# A minibinder against a bacterial tRNA-binding domain

The surface covered by the binder had two parts: a loop in which a tryptophan and a leucine lay among charged residues, and a strand segment carrying arginine, lysine and methionine, with its flanking loop residues. It belonged to a tRNA-binding domain-containing protein from the candidate phyla of Bacteria.

Target sequence: MIKQAISHTDFEKLDLRVGRVVDCQAPEWSDKLLEFTVDFGDEFGKKTVLAGVKKYFQPDFFQGRLFVFIVNLAERKMGQGVSQGMMLMVDEAEKPIPLEITEPAAEGSVIR

Starting binder, 79 residues: GLKMSDFTPEQIAALAQIVGDYLKTQDEFDADFAADYAKWVLVKEFGIKPTPELEEDLVEFFEENLEELAALAKYLASQ

Here is the predicted structure of the unmutated complex.
């Protein structure tokens, strides 16, 4: 079902950025989570993001690659970790598909 | 499913601490991620045998006992 319409002003509240995964770890304390260290450039710096995708991806899949993130979510405790944003993915039943930036773009570039 | 009486006092304190730590910073409790971490704690720290059902049983346990565990966490933090 298509969600209820929102205003352009409401959409502008989302801070969507290009981020580079500079490190990805599978925390020993979780069967579900990967933990990303993501570089958003000089303004935002590096942030920690967690995602429940461990069963679908090896950590090195993400290393050095650029993806789409929302960076202005309230911090969320996920098990023992704290996530400072979210990597956007296609919600496929078989396996989520991360939204990768495949052409050159600076870390922290705004997505609108 | 799992009940409070299935755990030792030390195990209950650890489970309550997980709830308490979660609720310090979060408006909503996430039983799935709490159970994922709690499973690791029980297996590694307390030697509980890992069964295929343990995580789902812990999800239900947290959902059924959230208020009691939260109250215990507050009590323990006050000591």
């Amino acid at each position: 079902m298509i969600k209820q319409a929102i205003s352009h002003t409401d959409f502008e509240k989302l801070d969507l950025r290009v981020g580079r995964v500079v490190d990805c770890q599978a925390p020993e304390w979780s069967d579900k989570l990967l933990e990303f260290t993501v570089d958003f450039g000089d303004e935002f710096g590096k942030k920690t993001v967690l995602a429940g995708v461990k069963k679908y991806f090896q950590p090195d899949f993400f290393q050095g690659r650029l993806f789409v993130f929302i960076v202005n979510l309230a911090e969320r405790k996920m098990g023992q970790g704290v996530s400072q944003g979210m990597m956007l993915m296609v919600d496929e039943a078989e396996k989520p598909i991360p939204l990768e930036i495949t052409e050159p773009a600076a870390e922290g570039s705004v997505i609108r | 499913g799992l009940k409070m009486s299935d755990f030792t006092p030390e195990q209950i304190a650890a489970l309550a601490q997980i709830v308490g730590d979660y609720l310090k910073t979060q408006d909503e409790f996430d039983a799935d991620f709490a159970a994922d971490y709690a499973k690791w704690v029980l297996v590694k720290e307390f030697g509980i045998k890992p069964t295929p059902e343990l995580e789902e049983d812990l999800v239900e346990f947290f959902e059924e006992n959230l208020e009691e565990l939260a109250a215990l966490a507050k009590y323990l933090a006050s000591q």

Binder helix 2 lay against the target's Glu28 to Leu33 loop and reached across to Met78, Gly79 and Gln80. The end of helix 1 and the loop after it met target Arg76 and Lys77, while helix 3 contributed a salt bridge to target Lys32.

Every structure here, and every gain, loss or lack of effect, was a computational estimate rather than a measurement. Each variant was built on and compared with the reference, meaning the best design up to that point. All changes were made in the binder.

## Helix 2 and the loop before it

The first change, p.Trp40Glu, replaced a ring that rested against target Glu28 and Trp29 and hydrogen-bonded to the Glu28 backbone. Predicted binding was severely impaired, and the starting design remained the reference. The variant could not be placed reliably on the target. Glutamate probably failed to cover Trp29, and would also have brought a negative charge close to Glu28.

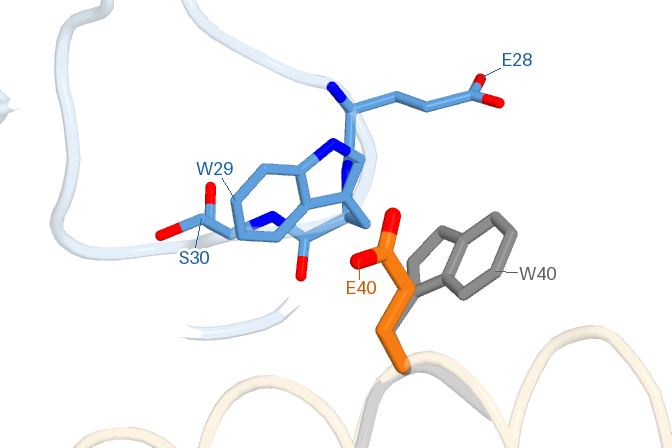
Close-up of p.Trp40Glu laid onto the earlier pose near target Glu28, Trp29 and Ser30, with the old side chain gray, the new one orange and target residues blue. Throughout, dashed lines are the polar contacts of just the one model drawn; the text follows the consensus of the predictions, so the two can differ.

The next variant combined p.Gln26Asn and p.Phe33Tyr. Gln26 lay against target Arg76 and Lys77 and hydrogen-bonded to the Lys77 backbone, while Phe33 touched target Leu33 and Met78. The predicted affinity improved, and both changes were carried forward. Asn26 kept the backbone bond and the Arg76 contact, and Tyr33 kept both hydrophobic partners. Binder Tyr22 also gained contact with target Gly79, and binder Thr25 with Lys77. The shorter amide may have let helix 1 settle closer, although neither change was tested alone.

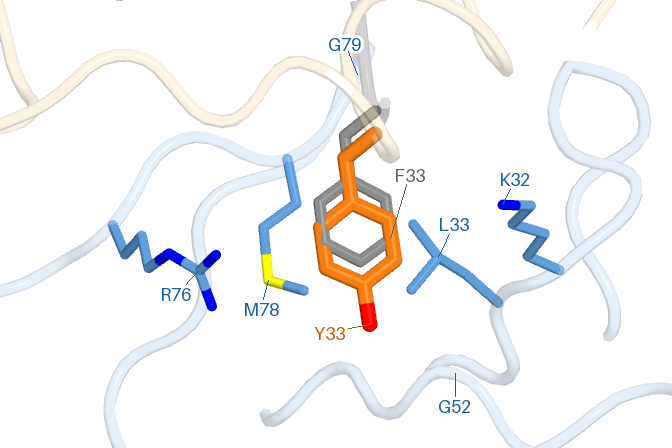
Close-up of p.Phe33Tyr with target Lys32, Leu33, Arg76 and Met78 among the residues drawn.

With p.Tyr33Ile and p.Tyr37Pro, the ring on target Leu33 and Met78 was replaced together with the ring on target Trp29, Gly79 and Gln80. The computed effect on binding was strongly negative, and the pair was dropped. No dependable model of the complex emerged. Proline lacks the backbone NH that a helix uses for hydrogen bonding, so helix 2 may have been distorted as well as losing aromatic surface.

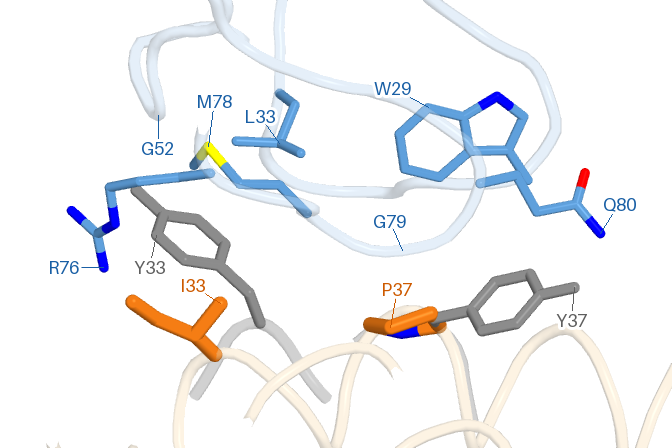
Close-up of p.Tyr33Ile and p.Tyr37Pro near target Trp29, Leu33, Met78 and Gln80.

## Helix 1 and both ends of helix 2

In the reference, binder Tyr22 touched target Met78 and Gly79 and hydrogen-bonded to the Gly79 backbone. The p.Tyr22Met variant was predicted to bind more strongly, and it became the reference. Met22 only grazed target Lys77, so the contacts did not explain the gain. A flexible nonpolar chain may have suited the binder's own packing or eased the approach of its neighbours.

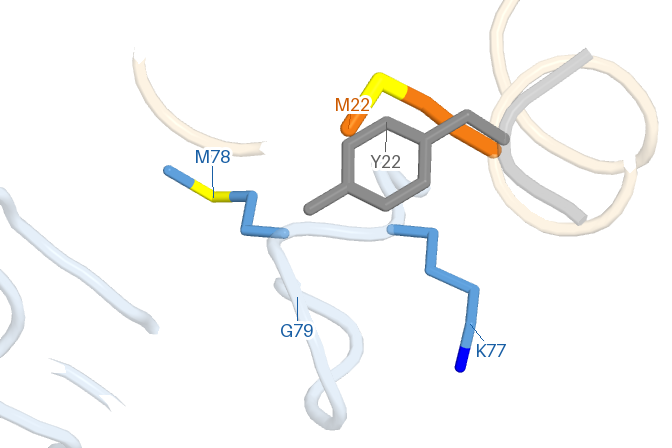
Close-up of p.Tyr22Met beside target Lys77, Met78 and Gly79.

Then p.Thr25Val was paired with p.Trp40Tyr. Thr25 by now lay along target Glu75, Arg76 and Lys77, and Trp40 still covered target Glu28 and Trp29. Modelled binding was improved, and both changes were kept. Val25 touched the same residues as threonine, while Tyr40 preserved the ring contacts and hydrogen-bonded to Glu28 itself instead of its backbone. Valine's methyl group may have suited the aliphatic parts of those long target side chains, and a phenolic hydroxyl is a good partner for a carboxylate. Either change could have supplied the gain.

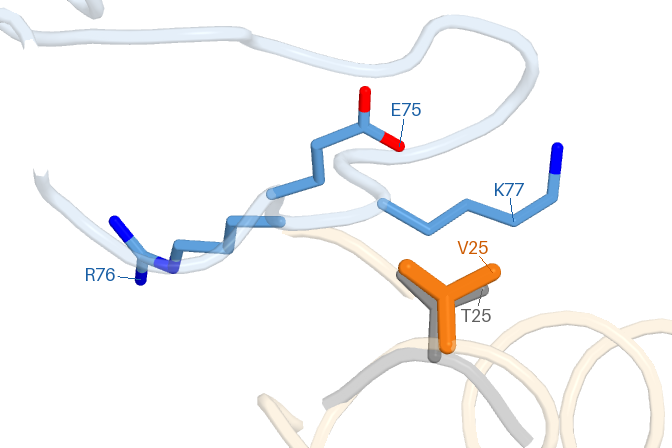
Close-up of p.Thr25Val against target Glu75, Arg76 and Lys77.

The changes p.Glu45Lys and p.Pro50His fell in helix 2 and the following loop, at positions with no stable target contact. The predicted affinity held steady, and neither was adopted. The new residues also stayed clear of the target, which probably explained why even a charge reversal mattered little.

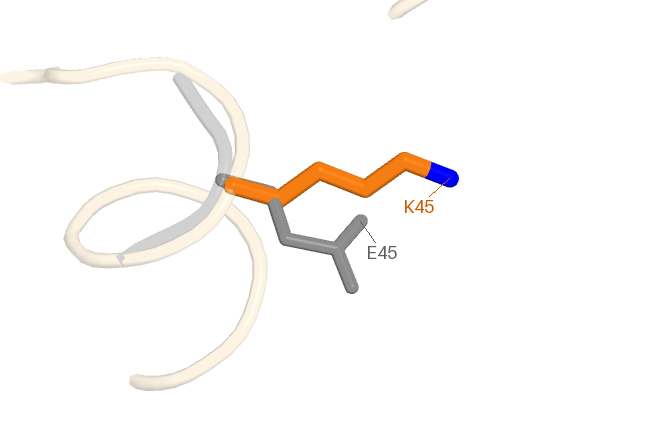
Close-up of p.Glu45Lys, with no target residue near enough to draw.

Another variant carried p.Met22Gln and p.Tyr33Glu. Met22 brushed target Lys77 and Gly79, and Tyr33 now rested on target Lys32, Leu33 and Met78. The modelled effect on binding was negative, so the reference stood. Gln22 made only a glancing contact with Lys77. Glu33 formed a salt bridge with target Arg76 and still touched Met78, but left Lys32 and Leu33, and binder Asp21 lost its contact with Lys77. The new ion pair apparently did not repay the nonpolar surface given up across the two positions.

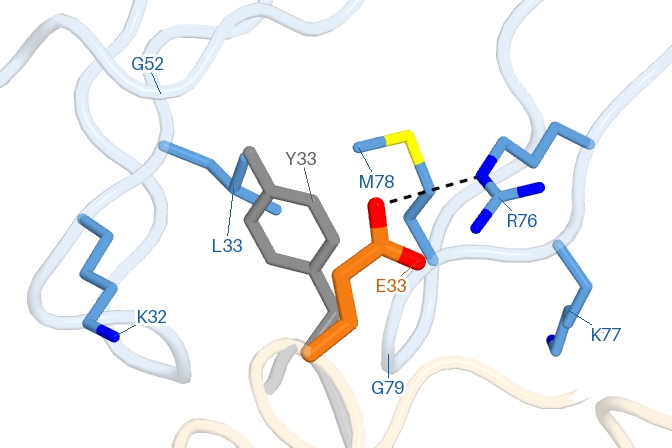
Close-up of p.Tyr33Glu among target residues including Lys32, Leu33, Arg76 and Met78.

## The helix 1 to helix 2 junction and the N-terminus

Neither binder Gln17 nor binder Glu28 touched the target consistently before p.Gln17Lys and p.Glu28Tyr were introduced. This variant's predicted binding was on par with that of the reference, which was retained. Lys17 stayed out of contact and Tyr28 hydrogen-bonded to target Arg76, while binder Asp21 lost its contact with target Lys77. The new bond may have been too exposed to add much, or may have been offset by that loss.

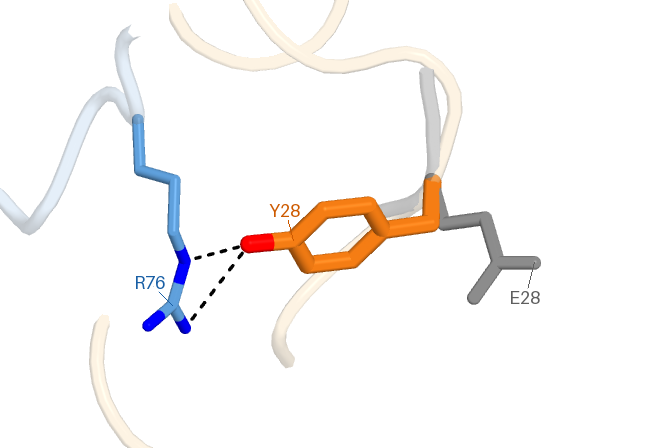
Close-up of p.Glu28Tyr beside target Arg76.

The pair p.Asn26Glu and p.Asp36Tyr altered both halves of the interface. Asn26 touched target Arg76 and Lys77 and bonded to the Lys77 backbone. Asp36 hydrogen-bonded to target Ser30 and the Asp31 backbone and touched Lys32, despite lying near the like charge of Asp31. Binding was predicted to be greatly impaired, and the variant was discarded. Its position on the target was uncertain. Glutamate lacks the amide's hydrogen-bond donor, and tyrosine was probably too bulky for the aspartate's niche, so either could have been responsible.

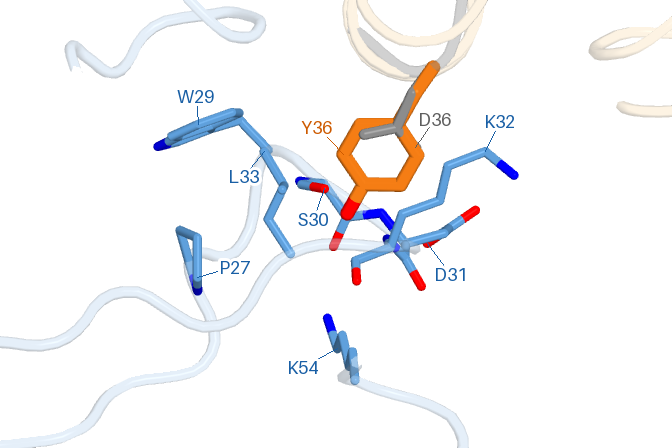
Close-up of p.Asp36Tyr laid onto the earlier pose, near target Ser30, Asp31 and Lys32.

The single change p.Met4Glu affected an N-terminal loop residue with no lasting target contact. The computed affinity declined sharply, and Met4 was kept. The complex could no longer be modelled with confidence, a result that target contacts did not explain. Methionine may have helped close the binder's hydrophobic core, where a charge would be costly.

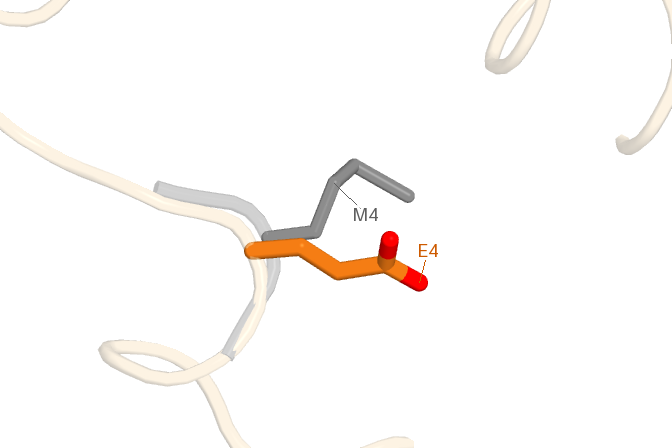
Close-up of p.Met4Glu laid onto the earlier pose, with no target residue close enough to show.

Next, p.Glu28Tyr was tried alone, again replacing a binder glutamate without a regular partner on the target. Its predicted effect was neutral, and it was not carried forward. Tyr28 only skimmed target Arg76 this time. Binder Met22 gained contact with target Lys77, but binder Asp21 lost it, and the salt bridge from binder Asp30 to Arg76 disappeared. Contacts along this edge seemed to be exchangeable at little net cost.

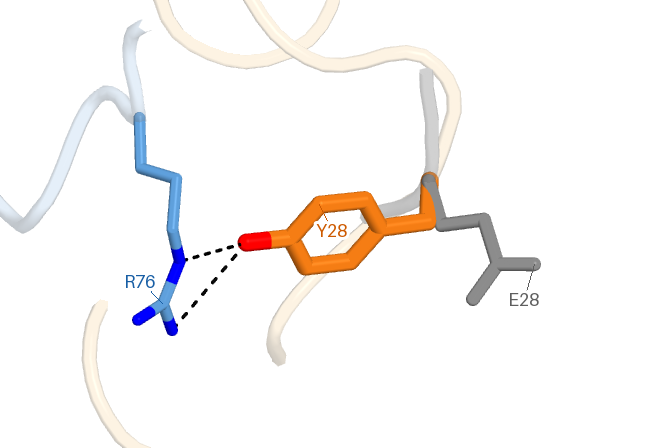
Close-up of the single change p.Glu28Tyr with target Arg76.

## The helix 2 face and its flanking residues

Two conservative changes came together in p.Tyr33Phe and p.Asp36Glu. Tyr33 covered target Lys32, Leu33 and Met78, and Asp36 bonded to target Ser30 and the Asp31 backbone. The variant was predicted to bind far more weakly than the reference and was set aside. It had no well-defined bound arrangement. Since Phe33 had been accommodated in the starting design, Glu36 was the likelier cause: an extra methylene could have pushed the carboxylate past its hydrogen-bond partners.

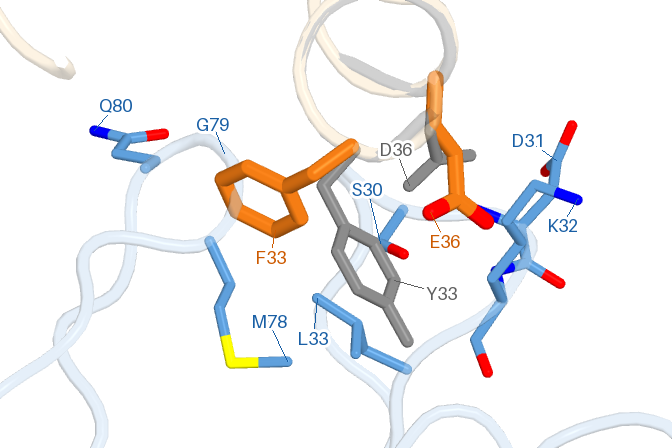
Close-up of p.Tyr33Phe and p.Asp36Glu laid onto the earlier pose, near target Ser30, Asp31, Lys32, Leu33 and Met78.

In the variant with p.Tyr33Leu and p.Lys44Gly, the same ring was replaced along with a helix 2 lysine that had no persistent target contact. Modelled binding was heavily impaired, and the reference was unchanged. Leu33 still reached target Leu33 and Met78 but not Lys32, Gly44 made no contact, and binder Asp21 parted from target Lys77. Leucine may have filled the site less well than a ring, and glycine may have loosened the helix, but their shares could not be separated.

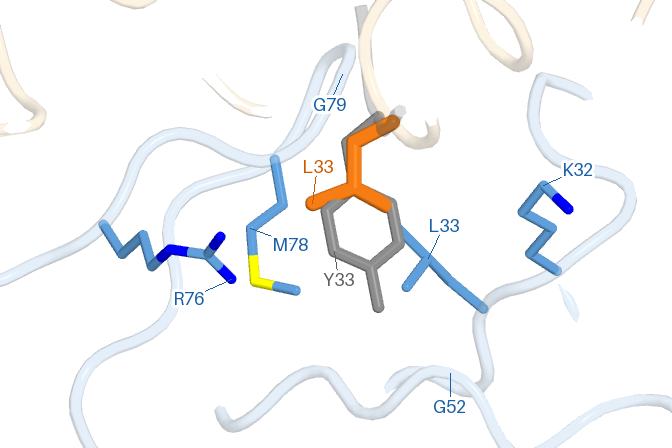
Close-up of p.Tyr33Leu with target Lys32, Leu33, Arg76 and Met78 among its surroundings.

The changes p.Asp30Asn and p.Tyr40Gln replaced the salt-bridge partner of target Arg76 and the ring that lay on target Trp29 and bonded to Glu28. The predicted affinity fell steeply, and both were rejected. No trustworthy placement was found. The Asp30 salt bridge had vanished under p.Glu28Tyr without a net penalty, so suspicion fell mainly on the missing ring, in line with p.Trp40Glu.

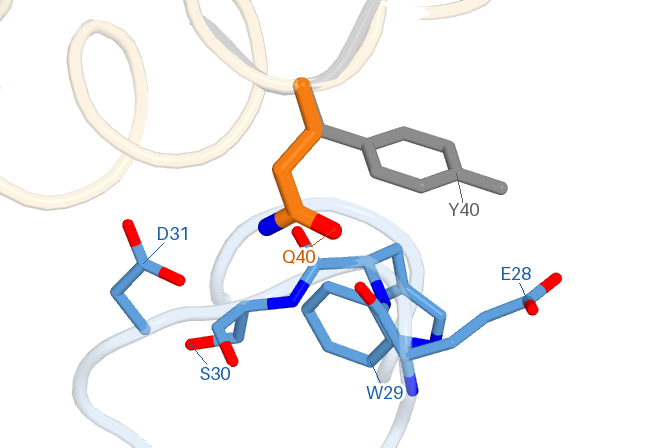
Close-up of p.Tyr40Gln laid onto the earlier pose, beside target Glu28, Trp29, Ser30 and Asp31.

Another pairing joined p.Asn26Glu with p.Tyr40Trp. Asn26 held the target's Lys77 backbone, and Tyr40 engaged target Glu28 and Trp29. The computed effect was strongly negative, and the pair was not kept. The binding mode was left unresolved. Tryptophan had worked at position 40 in earlier references, which pointed toward Glu26. Although target Arg76 and Lys77 were both positive, a neutral amide able to bond to the backbone seemed to matter more here than an opposite charge.

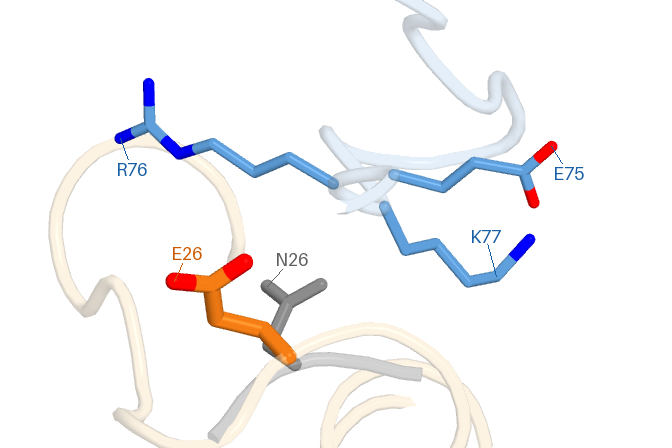
Close-up of p.Asn26Glu laid onto the earlier pose, next to target Glu75, Arg76 and Lys77.

## Across the three helices

Tested alone, p.Gln17Lys replaced a helix 1 residue that did not regularly reach the target. Predicted binding was on par with that of the reference, and Gln17 was left in place. Lys17 made no stable contact either, consistent with an exposed position that tolerated the added charge.

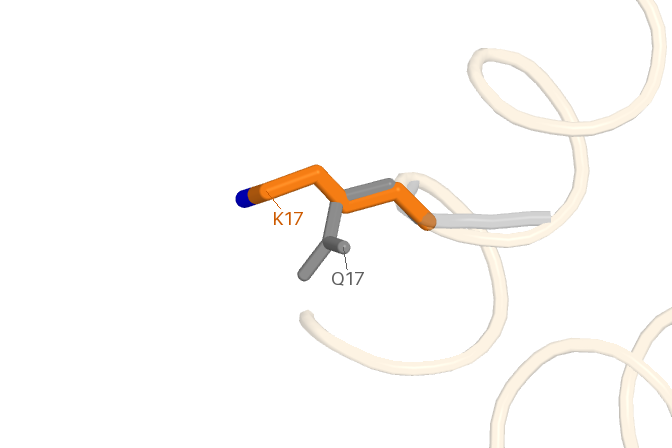
Close-up of p.Gln17Lys, with no target residue within drawing distance.

The changes p.Val25Leu and p.Glu55Arg lay in helices 1 and 3. Val25 sat against target Glu75, Arg76 and Lys77, while Glu55 formed a salt bridge with target Lys32 close to the like-charged Asp31. Binding was predicted to be severely impaired, and the variant was dropped. It gave no credible complex. Arginine might have paired with Asp31 but would have faced the positive Lys32, and leucine may have crowded a site that had accepted threonine and valine. Neither explanation was tested separately.

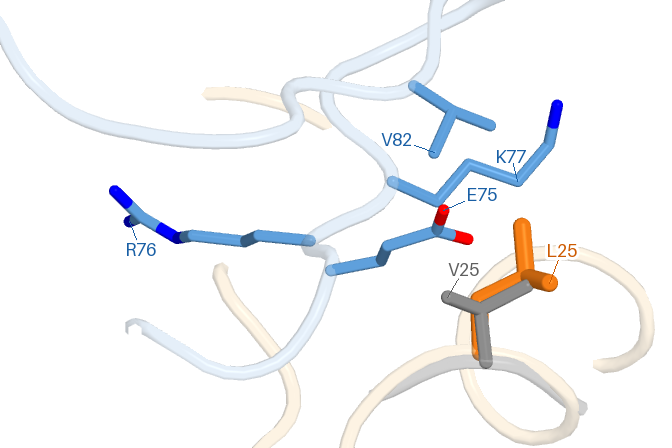
Close-up of p.Val25Leu laid onto the earlier pose, with target Glu75, Arg76, Lys77 and Val82.

The variant with p.Tyr33Asp and p.Tyr37Phe altered the ring on target Lys32, Leu33 and Met78 and the ring on target Trp29, Gly79 and Gln80. Its computed affinity declined greatly, and the reference stood. The model could not settle on a bound position. A short, charged aspartate beside leucine and methionine seemed the more probable cause, although a role for the Tyr37 hydroxyl could not be excluded.

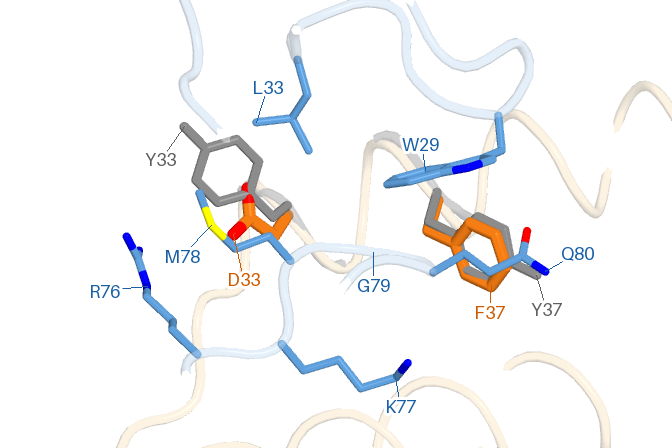
Close-up of p.Tyr33Asp and p.Tyr37Phe laid onto the earlier pose, near target Trp29, Leu33, Met78 and Gln80.

## The whole interface

The best design overall carried p.Tyr22Met, p.Thr25Val, p.Gln26Asn, p.Phe33Tyr and p.Trp40Tyr. It was predicted to bind far better than the starting design, and its interface was modelled with confidence.

Final binder: GLKMSDFTPEQIAALAQIVGDMLKVNDEFDADYAADYAKYVLVKEFGIKPTPELEEDLVEFFEENLEELAALAKYLASQ

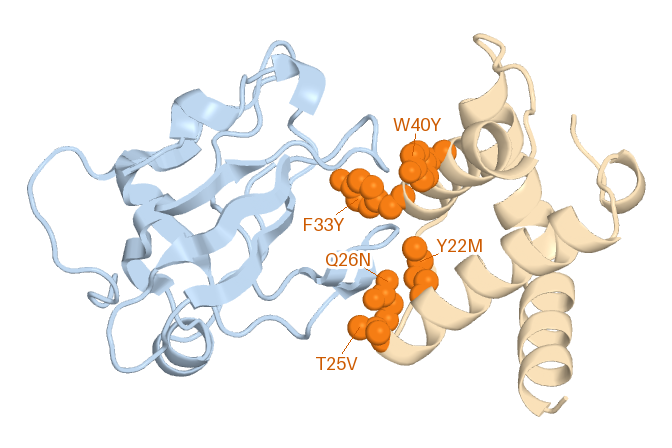
The whole final complex, with the target pale blue, the binder pale orange and the side chains that differ from the start as orange spheres.

The predictions favored a row of aromatic side chains on binder helix 2: Tyr33 over target Lys32, Leu33 and Met78, Tyr37 over Trp29, Gly79 and Gln80, and Tyr40 over Glu28 and Trp29. Every variant that removed one of these rings fared worse, although only position 40 was tested alone. Between them, the short Asp36 hydrogen-bonded to the target loop, and variants with a larger residue there scored poorly. Binder Lys39 and Glu55 complemented target Asp31 and Lys32, respectively.

Along target Glu75 to Lys77, the models favored a compact Val25 and a neutral Asn26 bonded to the backbone, with methionine preferred over tyrosine at position 22. Binder Asp21 and Asp30 added contacts that appeared dispensable, and binder positions 17, 28, 45 and 50 tolerated the changes tried.

The predictions argued against acids at binder positions 4 and 40 and, less directly, at 26 and 33. Proline or glycine in helix 2, a larger residue at 25 and a positive charge at 55 were also suspect, though each was seen only alongside another change. Overall, they favored preserving aromatic coverage and short, well-placed hydrogen-bonding groups over adding charges to match the target's arginine and lysines.